Reshaping a nanobody against a MarR family regulator

A tryptophan sits on one helix of this target, a MarR family transcriptional regulator from Micrococcaceae, with a glutamine next to it and an asparagine one turn along. Those residues and the helices and loops around them made up the site for a nanobody, a single antibody domain with three binding loops called CDRs.

The target sequence: MSEIPHDDTAVQHPSGLPLAHWLTLTEGLIAARVAESLEEHGLTRAQWQLLNTLTVAPQSRAELEAGFEEEQRGAVSGQIEELVESHWVTVEGDLYTLTATGRTAGARVGEAVEALRAEATADVPRDQIDDAVRVLRRIARNLGHPDA

The starting nanobody: EVQLVESGGGLVQPGGSLRLSCAASGFTFSHTFDAWFRQAPGKEREGVSGIGSGSGRTYYADSVKGRFTISSDNAKNTVYLQMNSLRPEDTAVYYCARVNLRLLWNAGFNPFAYWGKGTLVTVSS

Predicted complex (target, then binder):
């Protein structure tokens, strides 16, 4: 039943995997590489989220926890206390704040993460990346995401 | 599409008041932080005020404390900056900006991703 008809053209069908496969694979590869880069700087993904939040403004523990899923909030205190112990973050009253050391070190980690993003899209023309993003935003909108 | 649109700028005398609005559209209400920045001619852009959508906690630059008040109306997806006792040094283009605090592990270390086009405030006699 799998015979390709012999005619004057050979049908060449690469085994196409669905879009969802490539999305899952690509997202997983990017996430793993980001996590690896963070680990090289002694950071968890949660700590990176906390640091980025604190670049915006000083925040209470409750405000920091609100950036996480409810199931993960119990671990936030340990994550932030490690940042305090490392002198990247300080606490004054009930507010956590980046130290000068934390801002400098965080900026260096940010450079490493951006270098990874540049590596991931190496040799891909910018207009193709822009098109891919546009397509993904449209798909997200079709599926009910209003920010697309 | 997501948009932030500022309004309420204009010419006002020293000691006067203005109320800036930042209307957000195309965003879901999520865990966000909204901020006002300003840029005077020949100067770097500086933070003026900010508000967290969940906590309602407000932040002010020392130069505007006691004179400016930030607030939000979630039903209208709008953030306001009430500016009282205006001084000539408050003259600047005012921008609103937003960040989604739940997705910052995917961001670079400079998280304000959404910006308005700005509204001009001129304080002069």
């Amino acid at each position: 039943m799998s015979e390709i008809p012999h005619d004057d053209t050979a049908v060449q069908h690469p085994s196409g995997l669905p879009l969802a496969h490539w999305l899952t694979l690509t997202e997983g590869l990017i996430a793993a590489r980001v996590a690896e880069s963070l680990e090289e700087h002694g950071l968890t993904r949660a700590q990176w989220q906390l640091l980025n939040t604190l670049t915006v403004a000083p925040q209470s523990r409750a405000e920091l926890e609100a950036g996480f899923e409810e199931e993960q909030r119990g671990a936030v205190s340990g994550q932030i206390e490690e940042l305090v112990e490392s002198h990247w973050v300080t606490v004054e009253g009930d507010l956590y704040t980046l130290t000068a050391t934390g801002r400098t070190a965080g900026a260096r980690v940010g450079e490493a993460v951006e270098a990874l993003r540049a590596e991931a899209t190496a040799d891909v023309p910018r207009d193709q990346i822009d098109d891919a993003v546009r397509v993904l935003r449209r798909i997200a909108r079709n599926l009910g995401h209003p920010d697309a | 599409e997501v948009q932030l649109v500022e309004s309420g700028g204009g010419l006002v005398q020293p000691g006067g008041s203005l109320r800036l609005s930042c209307a957000a559209s195309g965003f879901t209400f999520s865990h966000t932080f909204d901020a006002w920045f300003r840029q005077a001619p020949g100067k770097e852009r500086e933070g003026v005020s900010g508000i967290g959508s969940g906590s309602g906690r407000t932040y002010y630059a020392d130069s505007v404390k006691g004179r400016f008040t930030i607030s939000s109306d979630n039903a209208k997806n709008t953030v306001y900056l009430q500016m009282n006792s205006l001084r000539p040094e408050d003259t600047a283009v005012y921008y609103c900006a937003r960040v989604n605090l739940r997705l910052l592990w995917n961001a670079g270390f400079n998280p304000f991703a959404y910006w308005g086009k700005g509204t001009l405030v001129t304080v002069s006699s």

All structures and changes in binding here were predicted, not measured. Residues are numbered sequentially along each chain, without an antibody numbering scheme.

In the starting model, the binder's CDR3 lay against that trio, W48, Q49 and N52, while CDR2 met the target from A57 to E63 and CDR1 reached its tail. Each candidate made one substitution in the baseline, the best design up to that point, which was initially the starting nanobody.

The first candidate introduced F to Y at position 109 in CDR3, and what came back was a large predicted decline in binding. The phenylalanine had nestled among the target's W48, L51, T55, R103, G106 and A107. With tyrosine, the complex could not be modelled confidently. The only addition was a hydroxyl, so this pocket probably had no spare room or hydrogen-bonding partner for it.

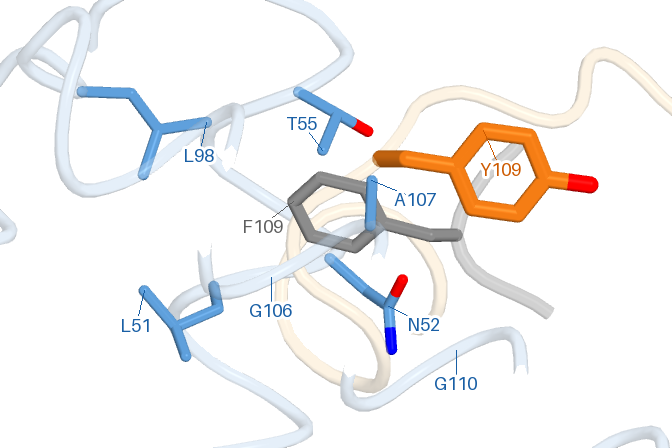
F to Y at 109, overlaid on the baseline pose near L51, T55 and A107, with the old side chain gray, the new one orange and target residues blue. Each close-up shows one of several predicted models, with close polar atoms joined by dashes; some don't hold up in repeat predictions, and the text doesn't count them.

For this binder, Y to H at position 59 in CDR2 badly hindered predicted binding. The tyrosine had rested on the target's A57 and P58 and hydrogen-bonded to the backbone of P58. The variant had no reliable pose, but a shorter, more polar histidine would plausibly struggle to do both jobs.

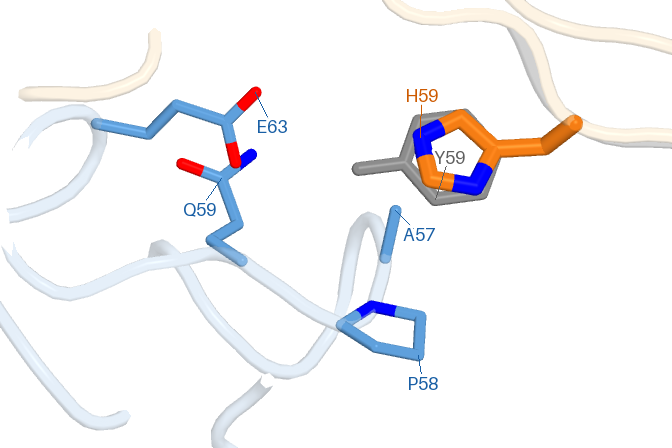
Y to H at 59, overlaid on the baseline pose beside the target's A57 and P58.

Incorporating P to S at position 111 in CDR3 reduced predicted affinity. Proline had leaned on the target's V56, and with serine the binder's placement became uncertain. A small polar side chain may have been a poor partner for that nonpolar surface.

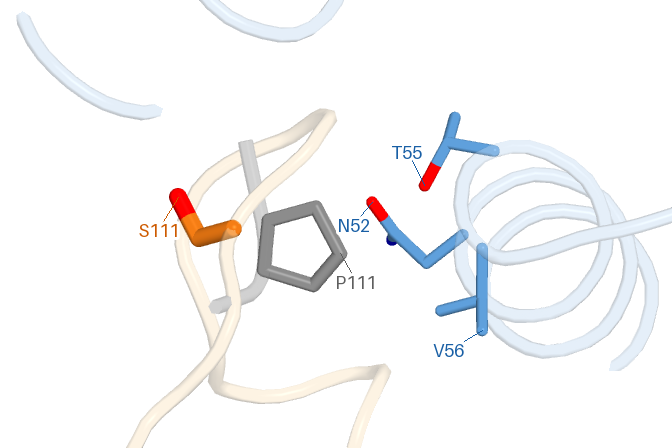
P to S at 111, with the target's N52, T55 and V56.

The model said F to L at position 109 greatly weakened the interface, and it offered no dependable pose. Leucine kept the hydrophobic character, which suggested that the pocket beside the target's W48 also needed the reach and flat shape of the ring.

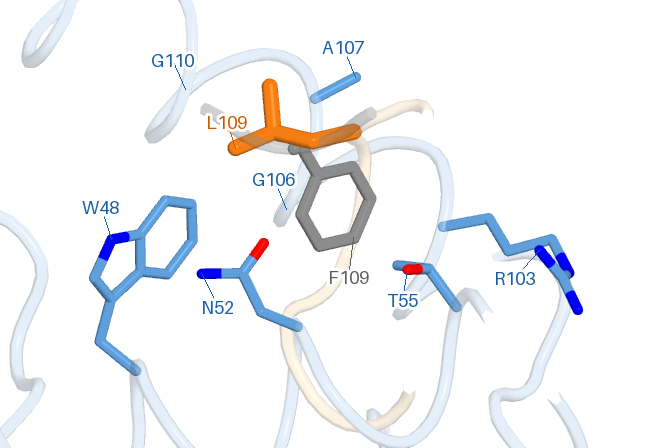
F to L at 109, overlaid on the baseline pose near the target's W48, T55 and A107.

Introducing R to Q at position 57 in CDR2 brought a steep drop in predicted binding. Arginine had formed a salt bridge with the target's E63 and lain against L95. No trustworthy pose emerged for glutamine, which is shorter and neutral, so the loss of the charge pair was a likely cause.

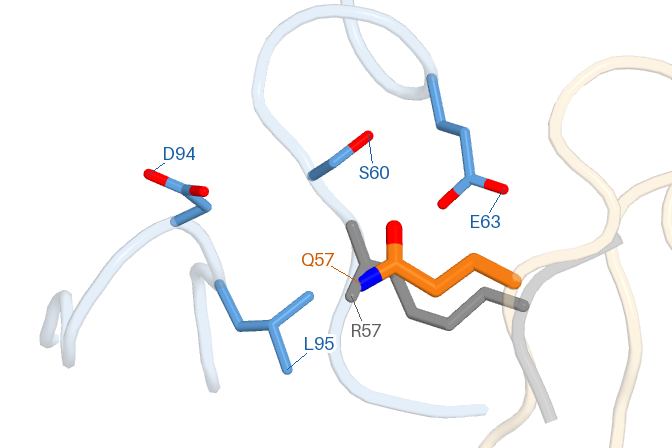
R to Q at 57, with the target's E63, D94 and L95.

L to Y at position 104 in CDR3 was predicted to hurt binding severely. The leucine had sat against the target's N52 and T53 while its backbone hydrogen-bonded to Q49 and N52. The variant could not be placed with confidence. A bulkier ring may have kept that backbone from coming close enough.

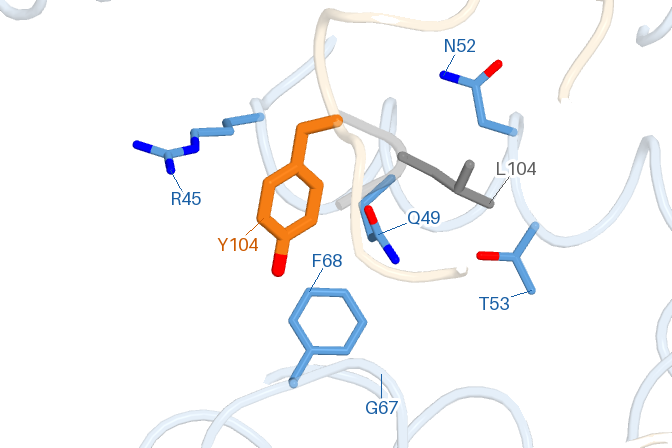
L to Y at 104, overlaid on the baseline pose near the target's Q49, N52 and T53.

Incorporating W to L at position 105 in CDR3 sharply reduced computed affinity. The tryptophan had spanned the target's A31, V34, R45 and Q49, with a backbone hydrogen bond to Q49. Leucine gave no convincing pose and was presumably too small to cover the same surface.

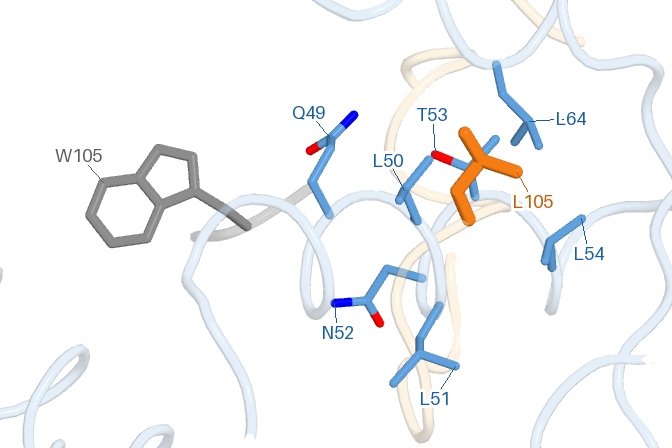
W to L at 105, overlaid on the baseline pose near the target's Q49 and N52.

According to the model, F to K at position 27 in CDR1 left the interface much weaker, with no settled pose. The phenylalanine had met the target only through a backbone hydrogen bond to D147, which lysine could also make, so contacts did not explain the result. This ring often supports CDR1 from within, and a charged replacement may have disturbed the loop.

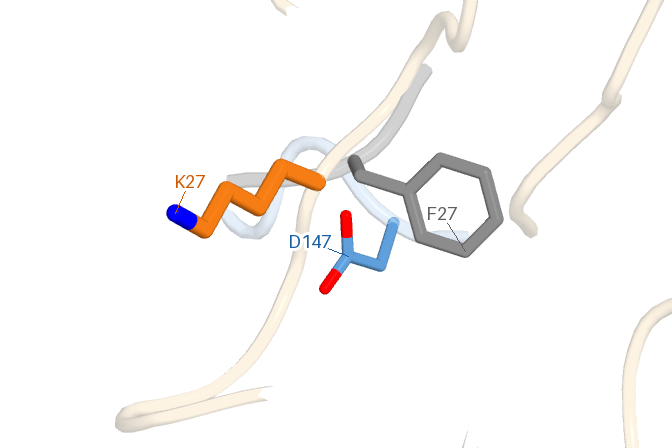
F to K at 27, overlaid on the baseline pose beside the target's D147.

With F to S at position 109, the result was a heavy loss of predicted binding. Again the pose was unresolved. Serine would leave most of the space between the target's W48, L51 and A107 empty and put a polar group where the ring had been.

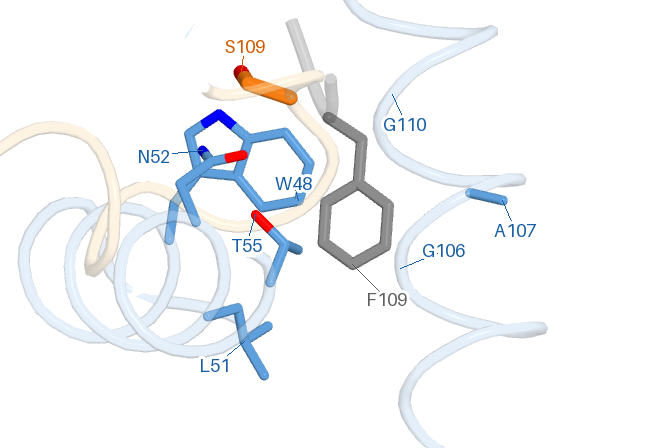
F to S at 109, overlaid on the baseline pose near the target's W48, L51 and A107.

For this binder, L to F at position 101 in CDR3 strongly hindered modelled binding. Leucine's only steady contact had been a backbone hydrogen bond to the target's Q49, and the variant had no credible pose. The contacts gave no clear reason, though the larger ring might have crowded the loop.

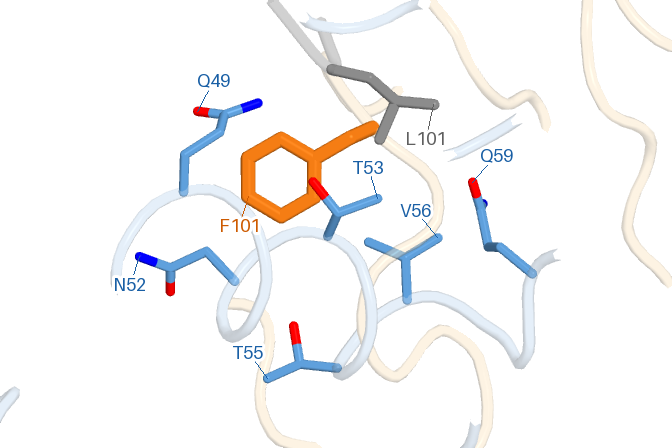
L to F at 101, overlaid on the baseline pose near the target's Q49, T53 and V56.

Incorporating P to V at position 111 boosted predicted affinity. Where proline had touched the target's V56, valine settled against N52, and the binder's V99 also lost its contact with V56. Since serine had fared poorly here, the gain probably reflected a well-fitting nonpolar side chain more than the mere removal of proline. This candidate became the baseline.

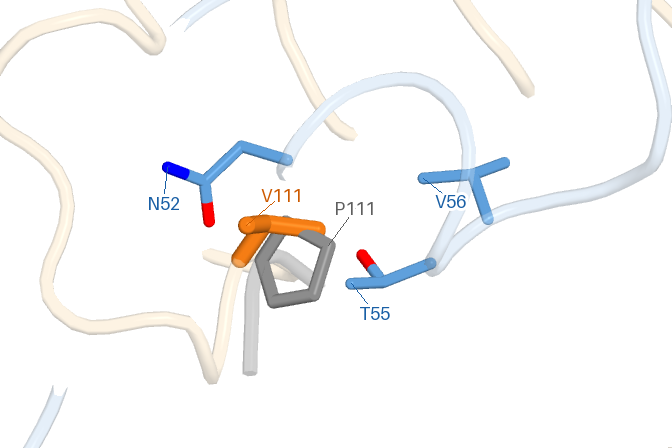
P to V at 111, with the target's N52, T55 and V56.

The model said N to G at position 110 in CDR3 weakened the interface. Asparagine had made no lasting target contact, and glycine only grazed the target's N52 and T55. The binder's R57 gained a salt bridge to D94, but its L104 and A107 lost backbone hydrogen bonds to N52 and W48, and its W105 came off A31. Glycine's flexibility may have loosened the loop.

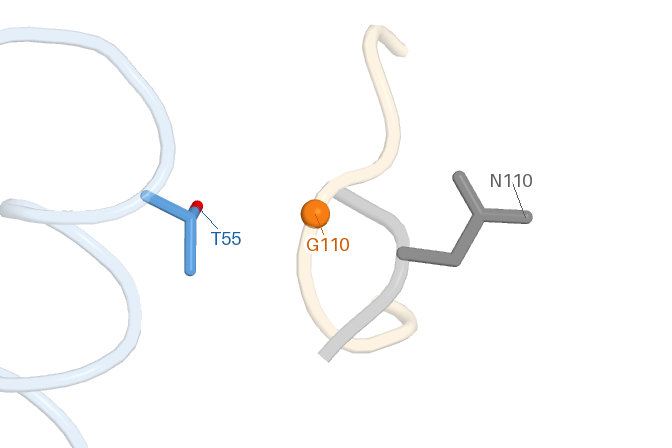
N to G at 110, with the target's T55.

Introducing V to T at position 111 produced a decline in predicted binding. Valine's contact with the target's N52 disappeared and threonine found no steady replacement, although the binder's W105 picked up packing against Q49. Threonine has nearly valine's shape, with a hydroxyl in place of a methyl, so this again pointed to a nonpolar preference.

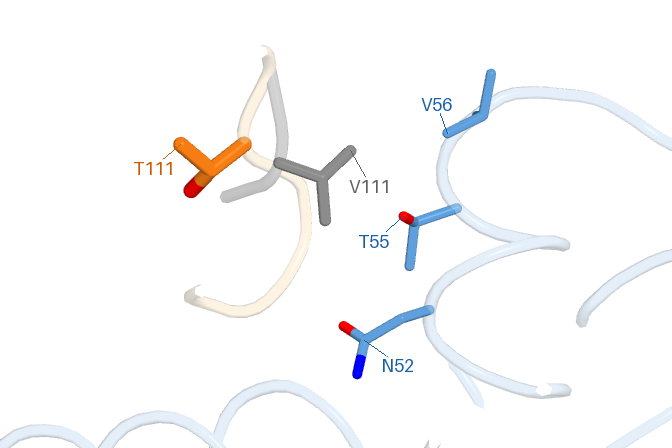
V to T at 111, with the target's N52, T55 and V56.

G to I at position 52 in CDR2 was predicted to help binding greatly. Glycine had no steady contact with the target, whereas isoleucine pressed against Q59 and E63. Both are polar at the tip, but their carbon stems can pack against a hydrophobic neighbour, and isoleucine seemed to fill a gap there. Elsewhere, the binder's H31 gained a hydrogen bond to the backbone of E63, its V2 reached R137, and its F109 added contact with N52. This became the baseline, with V111 retained.

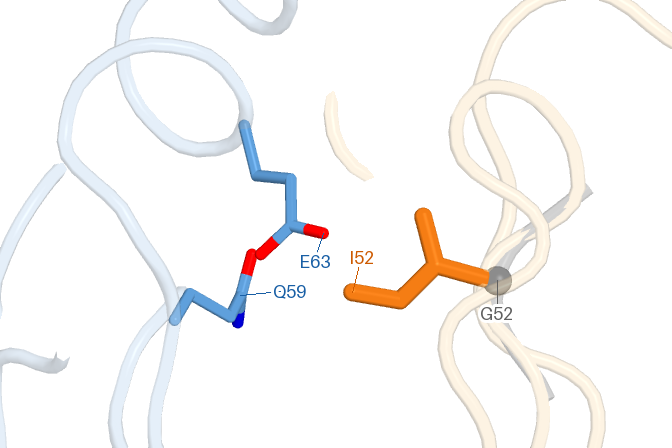
G to I at 52, with the target's Q59 and E63.

Incorporating N to Y at position 106 in CDR3 raised computed affinity. In the baseline, asparagine only brushed the target's V34, V113 and R117. Tyrosine lay against I30 and hydrogen-bonded to E27, while its backbone bonded to R117. A long ring tipped with a hydroxyl apparently suited a spot with a nonpolar residue next to an acid. Although the binder's T28 lost contact with P146, Y106 joined I52 and V111 in the baseline.

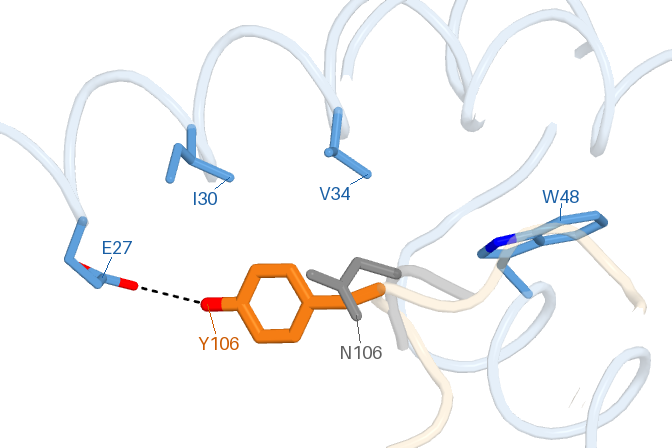
N to Y at 106, with the target's E27, I30, V34 and W48.

In the model, G to P at position 108 in CDR3 weakened the interface. Glycine had lightly touched the target's W48, N52, G110, V113, E114 and R117, and proline skimmed only N52, E114 and R117. The binder's N110 gained contact with T55, but its A107 and F109 lost backbone hydrogen bonds to W48 and N52, and its V111 left N52. Proline's rigid ring probably bent the loop away from the shape those contacts required.

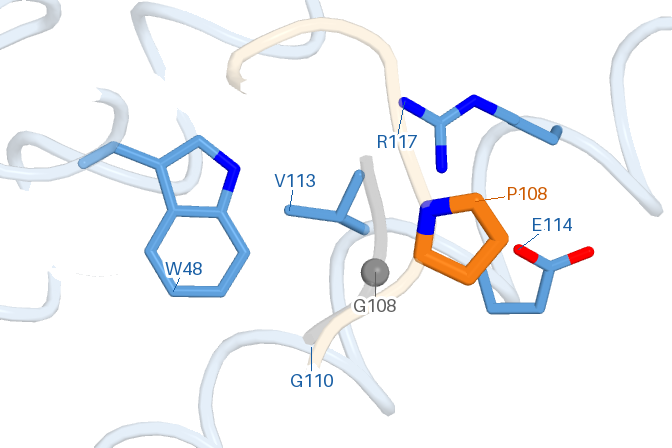
G to P at 108, with the target's W48, V113, E114 and R117.

Introducing F to V at position 109 led to a large fall in predicted binding. Phenylalanine had packed against the target's W48, L51, N52, T55, R103, G106 and A107, with a backbone hydrogen bond to N52. Valine kept none of this and rested on the target's G110 and E111, while the binder's T28 regained P146. It was apparently too short to occupy the pocket.

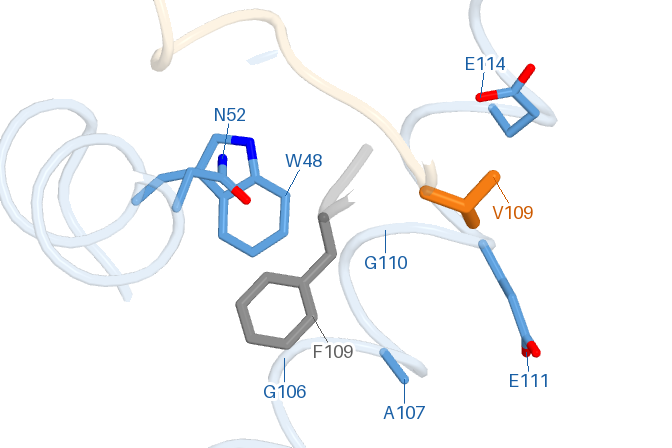
F to V at 109, with the target's W48, A107, G110 and E111.

For this baseline, F to L at position 109 hindered predicted binding, though by less than it had in the starting design. This time there was a pose to inspect. Like valine, leucine gave up the pocket and the hydrogen bond to N52 for the target's G110 and E111, while the binder's V99 regained V56. Hydrophobicity alone did not seem enough to hold this position in place.

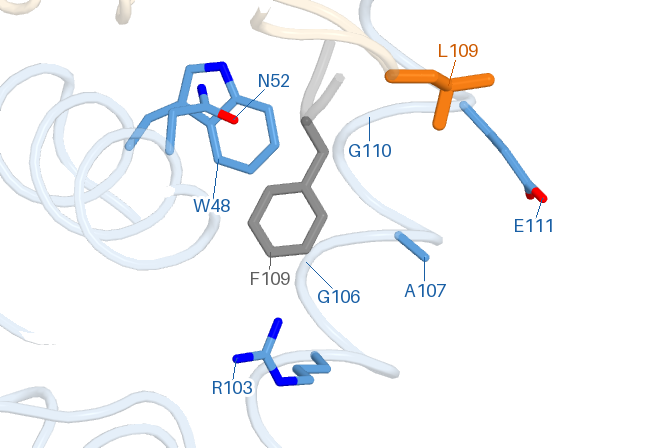
F to L at 109, with the target's W48, A107, G110 and E111.

The best design overall carried three substitutions: G to I at position 52, N to Y at position 106 and P to V at position 111. It was predicted to bind far better than the start, with a confidently modelled interface.

Its sequence: EVQLVESGGGLVQPGGSLRLSCAASGFTFSHTFDAWFRQAPGKEREGVSGIISGSGRTYYADSVKGRFTISSDNAKNTVYLQMNSLRPEDTAVYYCARVNLRLLWYAGFNVFAYWGKGTLVTVSS

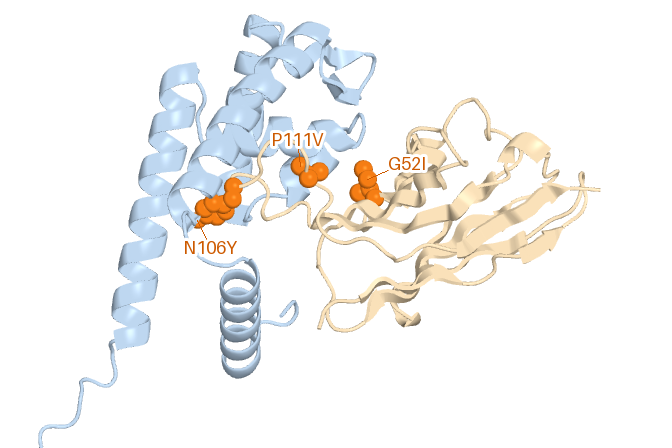
The final complex, with the target pale blue, the binder pale orange and the side chains that differ from the start as orange spheres.

For this target, the predictions favored a CDR3 whose backbone hydrogen-bonded to W48, Q49 and N52, with well-fitted side chains around it. On the binder, that meant phenylalanine at 109 for the pocket beside the target's W48, tryptophan at 105 to reach from A31 to Q49, and leucine over an aromatic ring at 101 and 104. Tyrosine at 106 served both the target's I30 and E27, and a compact nonpolar valine at 111 fitted against N52. In CDR2, the predictions favored hydrophobic bulk at 52 against the target's Q59 and E63, a positively charged arginine at 57 for E63, and tyrosine at 59 for P58.

The changes to avoid, by the same predictions, were shrinking the binder's rings at 59, 105 or 109, adding a hydroxyl at 109 or 111, and removing the charge at 57. Lysine at 27, proline at 108 and glycine at 110 were also disfavored, which suggested that this target needed the loops to keep their shape even where the original residues offered it little side-chain contact.